Side-chain replacements in a minibinder against nitrogen regulation protein NR(II)

The target was nitrogen regulation protein NR(II) from Pseudomonadota.

Target sequence: MATGSLPDAGQILNALINSILLVDNDLVIHYANPAAQQLLAQSSRKLFGTPLPELTGYFSLNIEVMRESLEAGQGFTDSEVTLVVDGRAHIMSLTAQRLPDGLILMEMAPMDNQRRLSQEQLQHAQQVAARDLVSRPGP

Starting binder sequence: MKKIETYEIVLEARNATKKEARALKFRFYNASKDLVKELGITSEDFLTGIVKVEKKKYEKGGDLRLEFTLNREVN

Computed backbone of the complex, before any changes:
Amino acid sequence: MATGSLPDAGQILNALINSILLVDNDLVIHYANPAAQQLLAQSSRKLFGTPLPELTGYFSLNIEVMRESLEAGQGFTDSEVTLVVDGRAHIMSLTAQRLPDGLILMEMAPMDNQRRLSQEQLQHAQQVAARDLVSRPGP
Amino acid sequence: MKKIETYEIVLEARNATKKEARALKFRFYNASKDLVKELGITSEDFLTGIVKVEKKKYEKGGDLRLEFTLNREVN
């Protein structure tokens, strides 16, 4: 009798909050998970075969630097890219790495939300530390 | 009175083929990135609306208009 099975890769990719794309060297899209489709405001049918920058009004990614890093066998990271889709700005953290089949795996995460949450966590920790000092007379 | 600097990039094509429209988008994309670098524009400027980027297609045909607009106070 089998215990439960793990979800397949497609189920996992569909559940991710971060935008996942597979692109080729010309940034033509081969795959986009639901989060990426929402970010780019297009269904997968309209995305396939389209270069990623064409779907944006602005995209700060330095494509040449990314290509150079990937050709050197390294991953690429840009912690702050700006992306405009349908007149709305998104600040994202972007990573890219080349897969064995030659496609580029690109991941984008919302940076403004992560930055805000980190600032709130820092402020909370400072408030807790201040309470601890008042509650512990001494050294 | 406040002093306002305005910068615009406006590229427009009429009856453009798909290839011509793609070329126009890449010219706009590169020009926008150059201006952002030259003027020290930040990601915050996009979020606050100091920088606006618009893409307008006319209802039928191959017409395309791309606008990058920046309005900011100067000291």

All structures and outcomes here were computed predictions, not laboratory measurements.

1. The first candidate carried R22K, F26L, F28W and Y29W in binder helix 1. Arg22 had formed a salt bridge with target Glu54, Phe26 had no steady contact, and Phe28 grazed target Gly57. Tyr29 had rested against target Pro53, Phe59 and Ile63, hydrogen-bonding to the Phe59 backbone. Predicted affinity showed no real departure from the running best, so the starting design stayed. In a shifted pose, Lys22 lost the salt bridge and Trp29 the hydrogen bond, while Trp28 bonded to the Gly57 backbone, perhaps compensating.

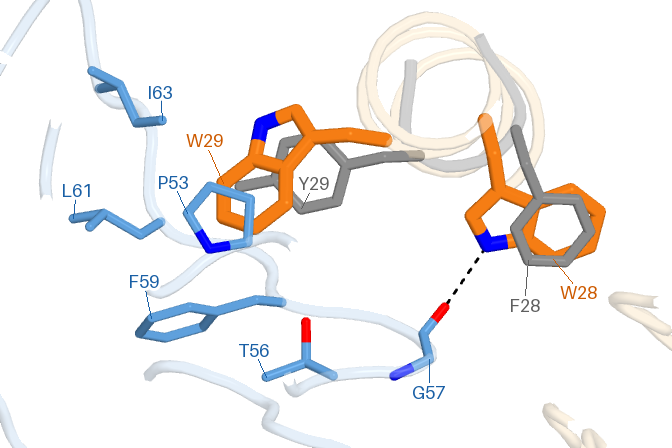
Y29W and F28W near target Pro53, Gly57 and Phe59, with old side chains gray, new ones orange and target residues blue. In every panel, a dashed line is a polar contact in that particular model; only those that persist from model to model count as bonds in the text.

2. Next came K25R, F26Y, F46Y and K55G. Lys25 had brushed target Glu54, Lys55 in strand 2 had bonded to its backbone, and Phe46 in helix 2 had lain against target Tyr58, Thr82 and Val84. Per the model, the set probably lowered affinity, and it was dropped. No reliable pose emerged, so contacts could not explain the decline.

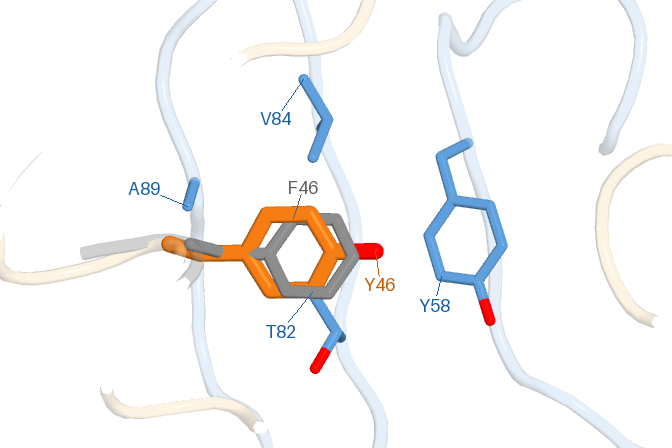
F46Y beside target Tyr58, Thr82 and Val84.

3. This candidate paired K33R in helix 1 with L47A in helix 2. Lys33 had touched target Tyr58 and Ser60 and bonded to the Leu61 backbone, while Leu47 met target Ala89 and Ile91. The predicted effect on binding was detrimental, and the pair was discarded. The binder's placement was uncertain, and neither replacement could be singled out.

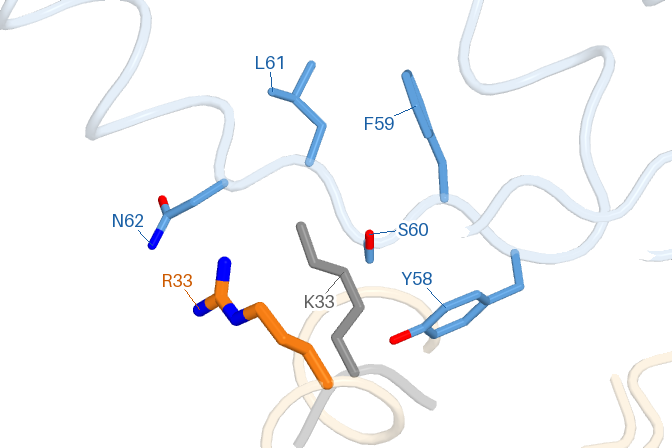
K33R beside target Tyr58, Ser60 and Leu61.

4. Y29P and F46N removed the binder rings facing target Phe59 and Tyr58, respectively. Computed affinity seemed lower than that of the running best, which stayed. In a different pose, Pro29 met target Asn62 and Asn46 only grazed target Gly87 and Arg88. Proline tends to disrupt helices and asparagine offers little nonpolar surface, so either could have contributed.

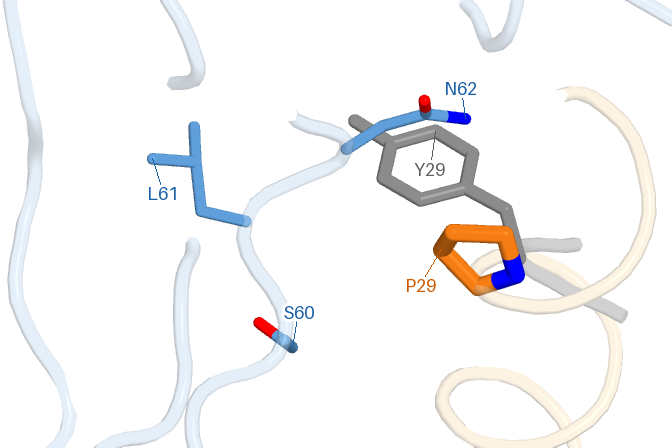
Y29P near target Asn62, with the old binder laid onto the new pose.

5. R22N, K25R, K33M and V53N came together. Arg22 and Lys25 had faced target Glu54, Lys33 had bonded to target Leu61, and Val53 in strand 2 had touched target Gly57. The computed verdict was destabilizing for binding, and nothing was kept. There was no dependable pose, though losing two positively charged contacts was a plausible cause.

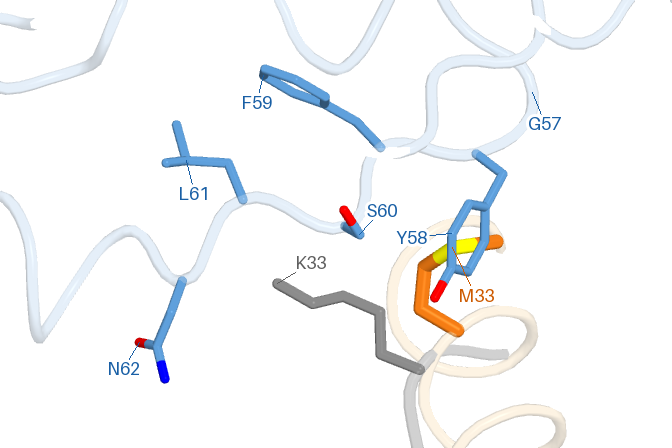
K33M near target Ser60 and Leu61, with the variant laid onto the earlier pose.

6. L47A alone shortened the side chain touching target Ala89 and Ile91. Modelled affinity hardly departed from the running best, which was retained. Ala47 still reached Ile91, suggesting that the Ala89 contact was dispensable. The decline in candidate 3 therefore probably involved K33R, alone or in combination.

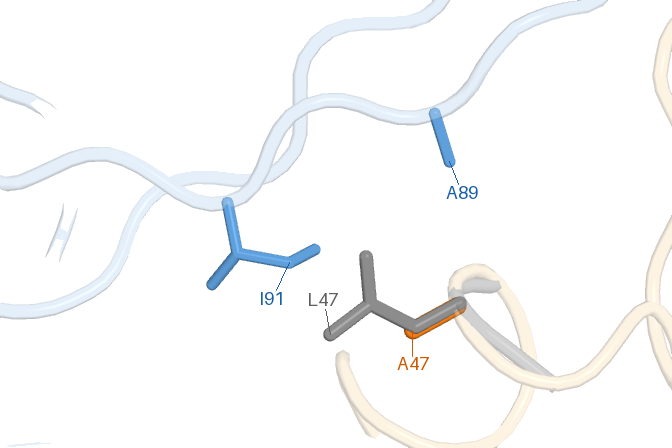
L47A near target Ala89 and Ile91, with the old binder laid onto the new pose.

7. Y29W and S32L changed neighboring turns of helix 1, where Tyr29 had bonded to target Phe59 and Ser32 had touched target Tyr58. Per the model, the pair probably boosted affinity greatly, and it became the running best. Trp29 lay against target Pro53 and Glu54 without the hydrogen bond, while Leu32 met Tyr58, plausibly covering its ring better than the small, polar serine. Binder Val53 moved from target Gly57 to Val84, and binder Lys55 gained a bond to the target Pro53 backbone.

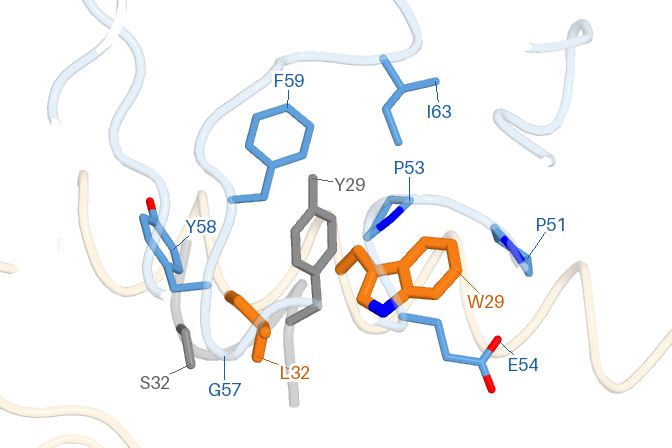
Y29W and S32L near target Pro53, Glu54 and Tyr58.

8. W29Y restored tyrosine where tryptophan had touched target Pro53 and Glu54. The predicted effect on binding was favorable, and the change was carried forward. Tyr29 touched only Pro53, and binder Arg22 gained a salt bridge to target Asp26, perhaps because the smaller ring let the helix settle differently. Only S32L now differed from the start, which isolated it as the source of the earlier gain.

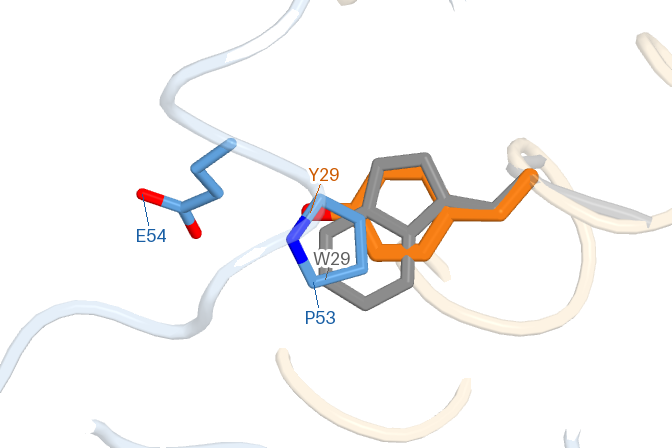
W29Y near target Pro53 and Glu54, with the old binder laid onto the new pose.

9. K33R and L47A returned, now alongside Leu32. Lys33 had still contacted target Tyr58, Ser60 and Leu61, and Leu47 target Ala89 and Ile91. Expected affinity seemed about the same, leaving the running best unchanged. Arg33 touched target Asn62, and Ala47 kept Ile91. The pair's earlier cost apparently depended on the surrounding design.

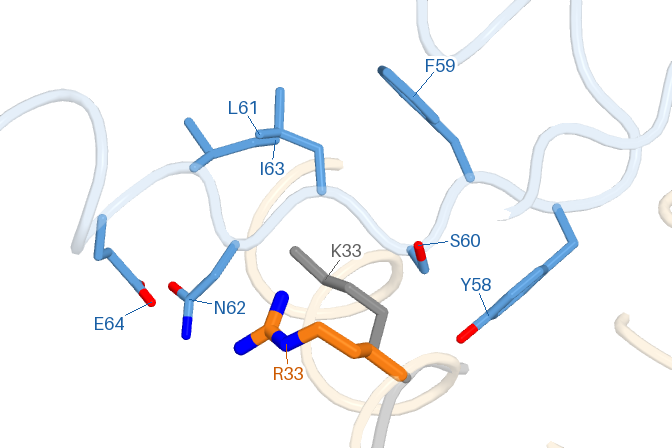
K33R near target Ser60, Leu61 and Asn62.

10. This candidate combined K25L, Y29L, G40I and N75L. Lys25 had formed a salt bridge with target Glu54 and Tyr29 had touched target Pro53, while binder loop residues Gly40 and Asn75 had no steady contact. The prediction was strongly destabilizing for binding, and the set was dropped. No trustworthy pose remained. Losing the charge, the ring or a flexible loop glycine could each have mattered.

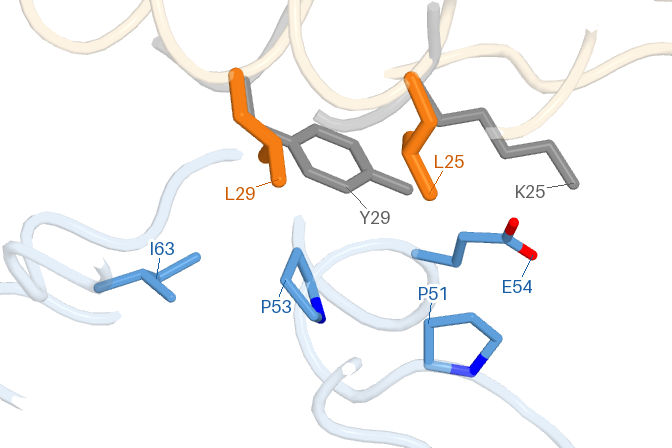
Y29L and K25L near target Pro53 and Glu54, with the variant laid onto the earlier pose.

11. Y7M, R22N, V36A and F46E followed. Tyr7 in strand 1 had no lasting contact, Arg22 had paired with target Asp26, and both Val36 in helix 1 and Phe46 had touched target Tyr58. Predicted affinity declined steeply from the running best, which stood. The pose was unresolved, but placing a charge against the largely nonpolar patch around Tyr58 was one possible cost.

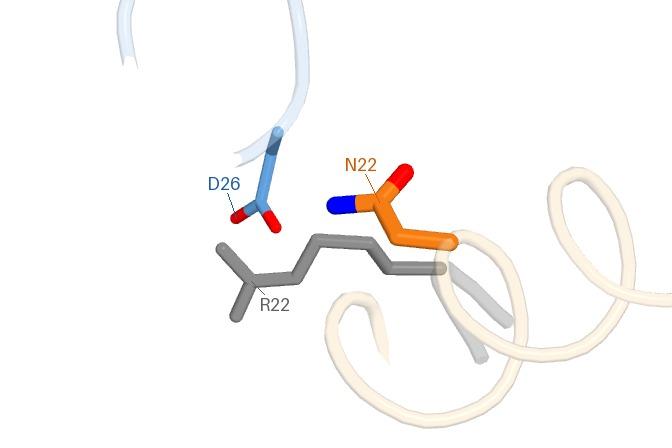
R22N near target Asp26, with the variant laid onto the earlier pose.

12. The replacements were F26W, L32T, K33R and N71K. Binder Phe26 had by now reached target Asp26 and Ile63, Leu32 and Lys33 had touched target Tyr58, and Asn71 in strand 3 had no steady contact. Per the model, the set probably raised affinity, and all four entered the running best. Trp26 added target Pro53, Thr32 kept Tyr58, and Lys71 stayed uninvolved. Arg33 lay along target Ser60 to Asn62, bonding to the Ser60 and Leu61 backbones, while binder Tyr29 gained bonds to the target Phe59 and Leu61 backbones. A broader ring and richer hydrogen bonding may have helped, though no replacement was isolated.

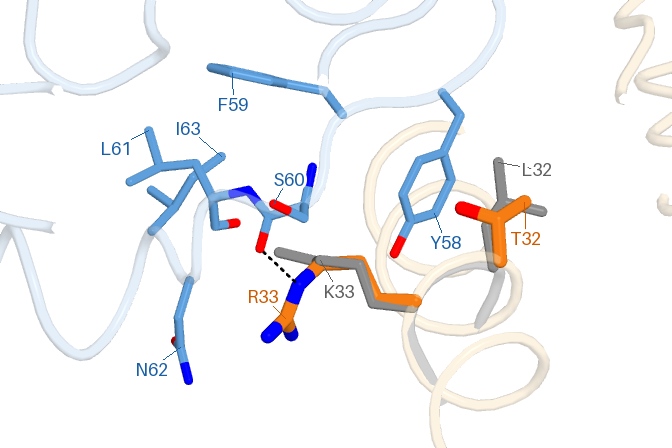
K33R and L32T near target Tyr58, Ser60, Leu61 and Asn62.

13. F46L and V53Q altered two binder residues touching target Val84, with Phe46 also covering target Tyr58 and Thr82. The modelled effect on binding was detrimental, and neither was kept. Leu46 reached only Tyr58, while Gln53 left Val84 and bonded to the target Gly57 backbone. Binder Trp26, Thr32 and Arg33 also lost contacts. The new bond apparently could not repay the lost packing.

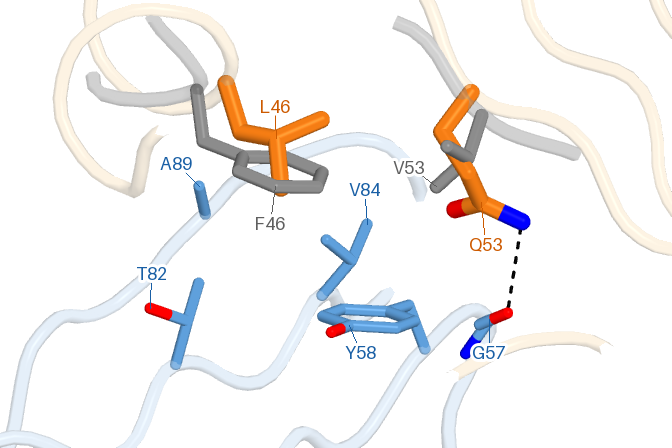
F46L and V53Q near target Gly57, Tyr58 and Val84.

14. Next were K25M, W26S, F46Q and K57L. Lys25 and strand 2's Lys57 had both formed salt bridges with target Glu54, Trp26 had covered target Asp26, Pro53 and Ile63, and Phe46 the target's Tyr58 patch. Computed affinity seemed far lower than that of the running best, which remained. The binder could not be placed reliably, plausibly because two charges and two rings vanished together.

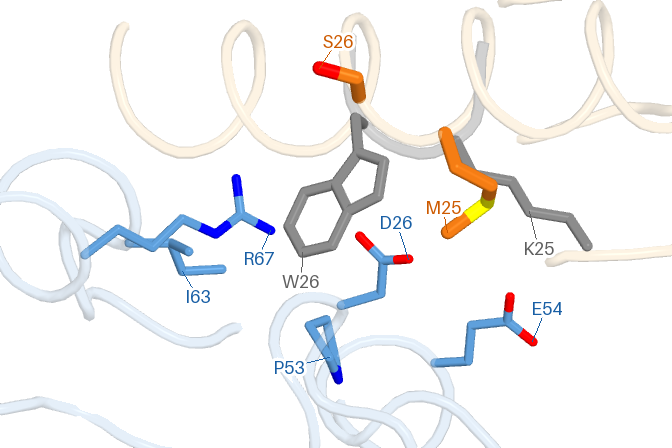
W26S and K25M near target Asp26, Pro53 and Glu54, with the variant laid onto the earlier pose.

15. K25A, F46M, L47F and V53I changed residues whose target partners had included Glu54, Tyr58, Ile91 and Val84, respectively. The computed verdict was severely destabilizing for binding, and the set was discarded. With no credible pose the cause stayed open, although the lost salt bridge or poorly fitting nonpolar shapes could have been responsible.

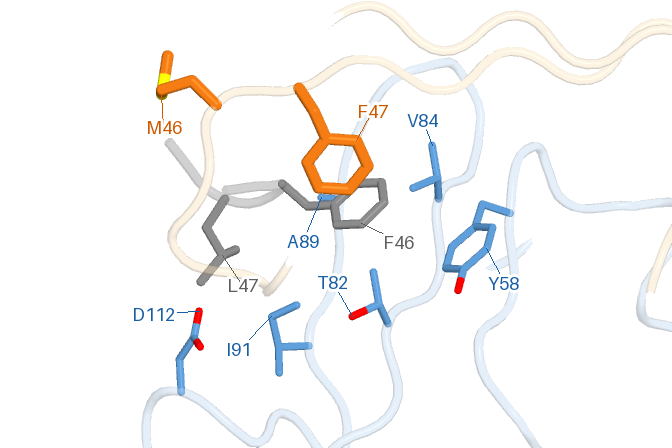
L47F and F46M near target Tyr58, Val84 and Ile91, with the variant laid onto the earlier pose.

16. This candidate carried Y29H, R33Y, E44L and L47I. Tyr29 and Arg33 had bonded to the target backbone from Phe59 to Leu61, Glu44 in helix 2 had paired with target Arg115, and Leu47 had touched target Ile91. Predicted affinity fell far below the running best, which stayed. His29 and Tyr33 kept some packing but no backbone bonds, Leu44 lost contact, and Ile47 added target Ala89. Packing seemingly could not substitute for the polar interactions.

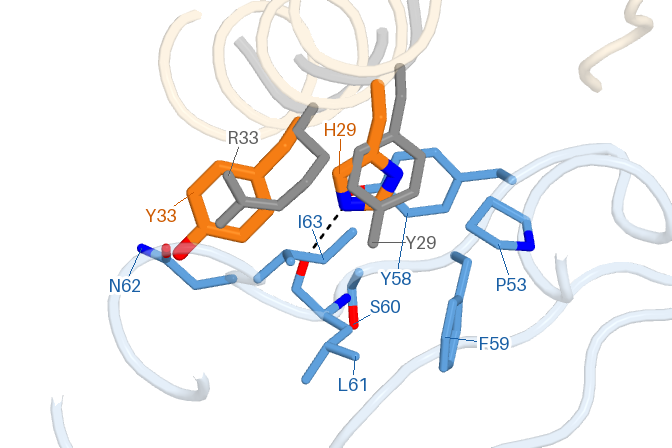
R33Y and Y29H near target Phe59, Ser60 and Leu61.

17. K25A, Y29W, F46W and F68Y were combined. Lys25 had paired with target Glu54, Tyr29 had bonded to target Phe59 and Leu61, and Phe46 and strand 3's Phe68 had touched target Tyr58. Per the model, the set probably lowered affinity, and it was dropped. Trp46 kept its partners and Tyr68 bonded to the target Gly57 backbone, but Ala25 lost the salt bridge and Trp29 the backbone bonds, which likely outweighed the gains.

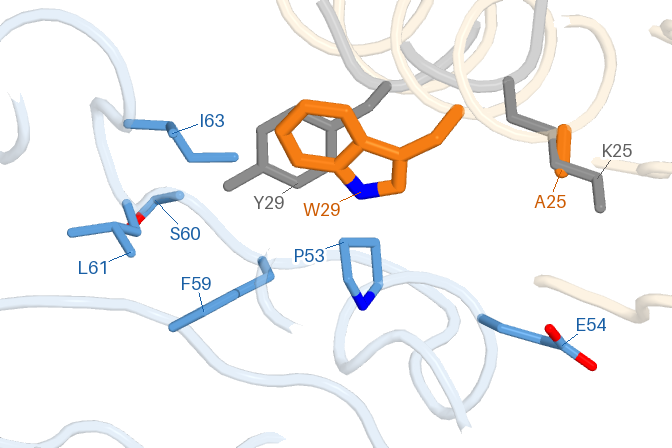
Y29W and K25A near target Glu54, Phe59 and Leu61.

18. T32Y enlarged a helix 1 residue touching target Tyr58. The predicted effect on binding was about neutral, so threonine stayed. Tyr32 met the same partner and no other, suggesting that this position tolerated a ring without profiting from it.

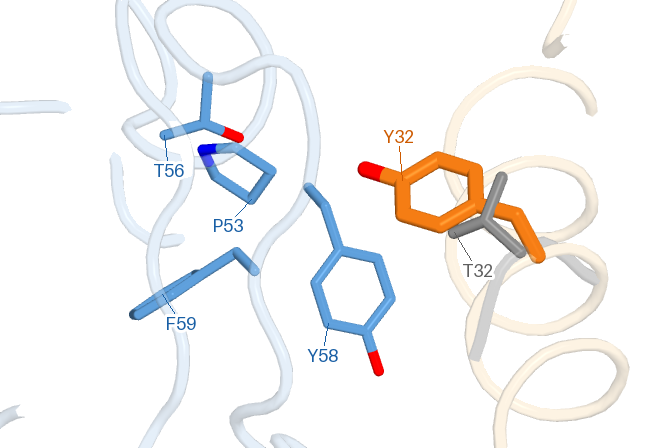
T32Y beside target Tyr58 and Phe59.

Candidate 12 was the overall best, with predicted binding far better than the start, from which it differed by F26W, S32T, K33R and N71K.

Final binder sequence: MKKIETYEIVLEARNATKKEARALKWRFYNATRDLVKELGITSEDFLTGIVKVEKKKYEKGGDLRLEFTLKREVN

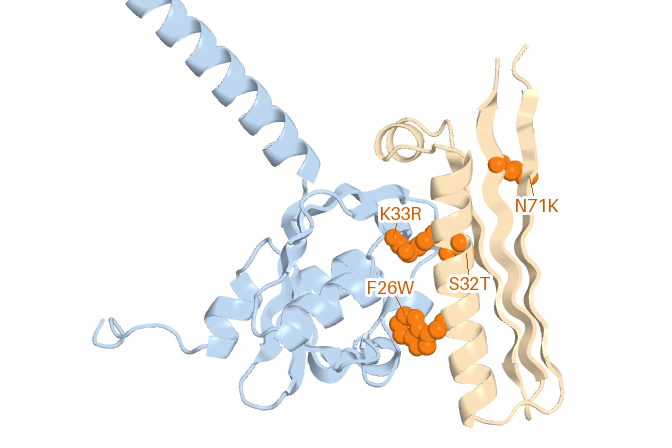
The final complex, with the target pale blue, the binder pale orange and side chains that differ from the start as orange spheres.

The predictions favored a binder that surrounded target Tyr58 with Thr32, Val36, Phe46 and Phe68. Position 32 seemed to want more carbon surface than serine offered: leucine gave the isolated gain, and threonine and tyrosine later served about equally. Binder Phe46 and Val53 extended the nonpolar contact to target Val84, and Trp26 covered target Pro53 and Ile63, whereas position 47 tolerated alanine.

They also favored hydrogen bonds from binder Tyr29 and Arg33 to the target backbone between Phe59 and Leu61, with Lys25 and Lys57 opposite target Glu54 and Glu44 opposite target Arg115. They argued against tryptophan at binder position 29 and, less certainly because those replacements came in groups, against removing these charges or replacing Phe46.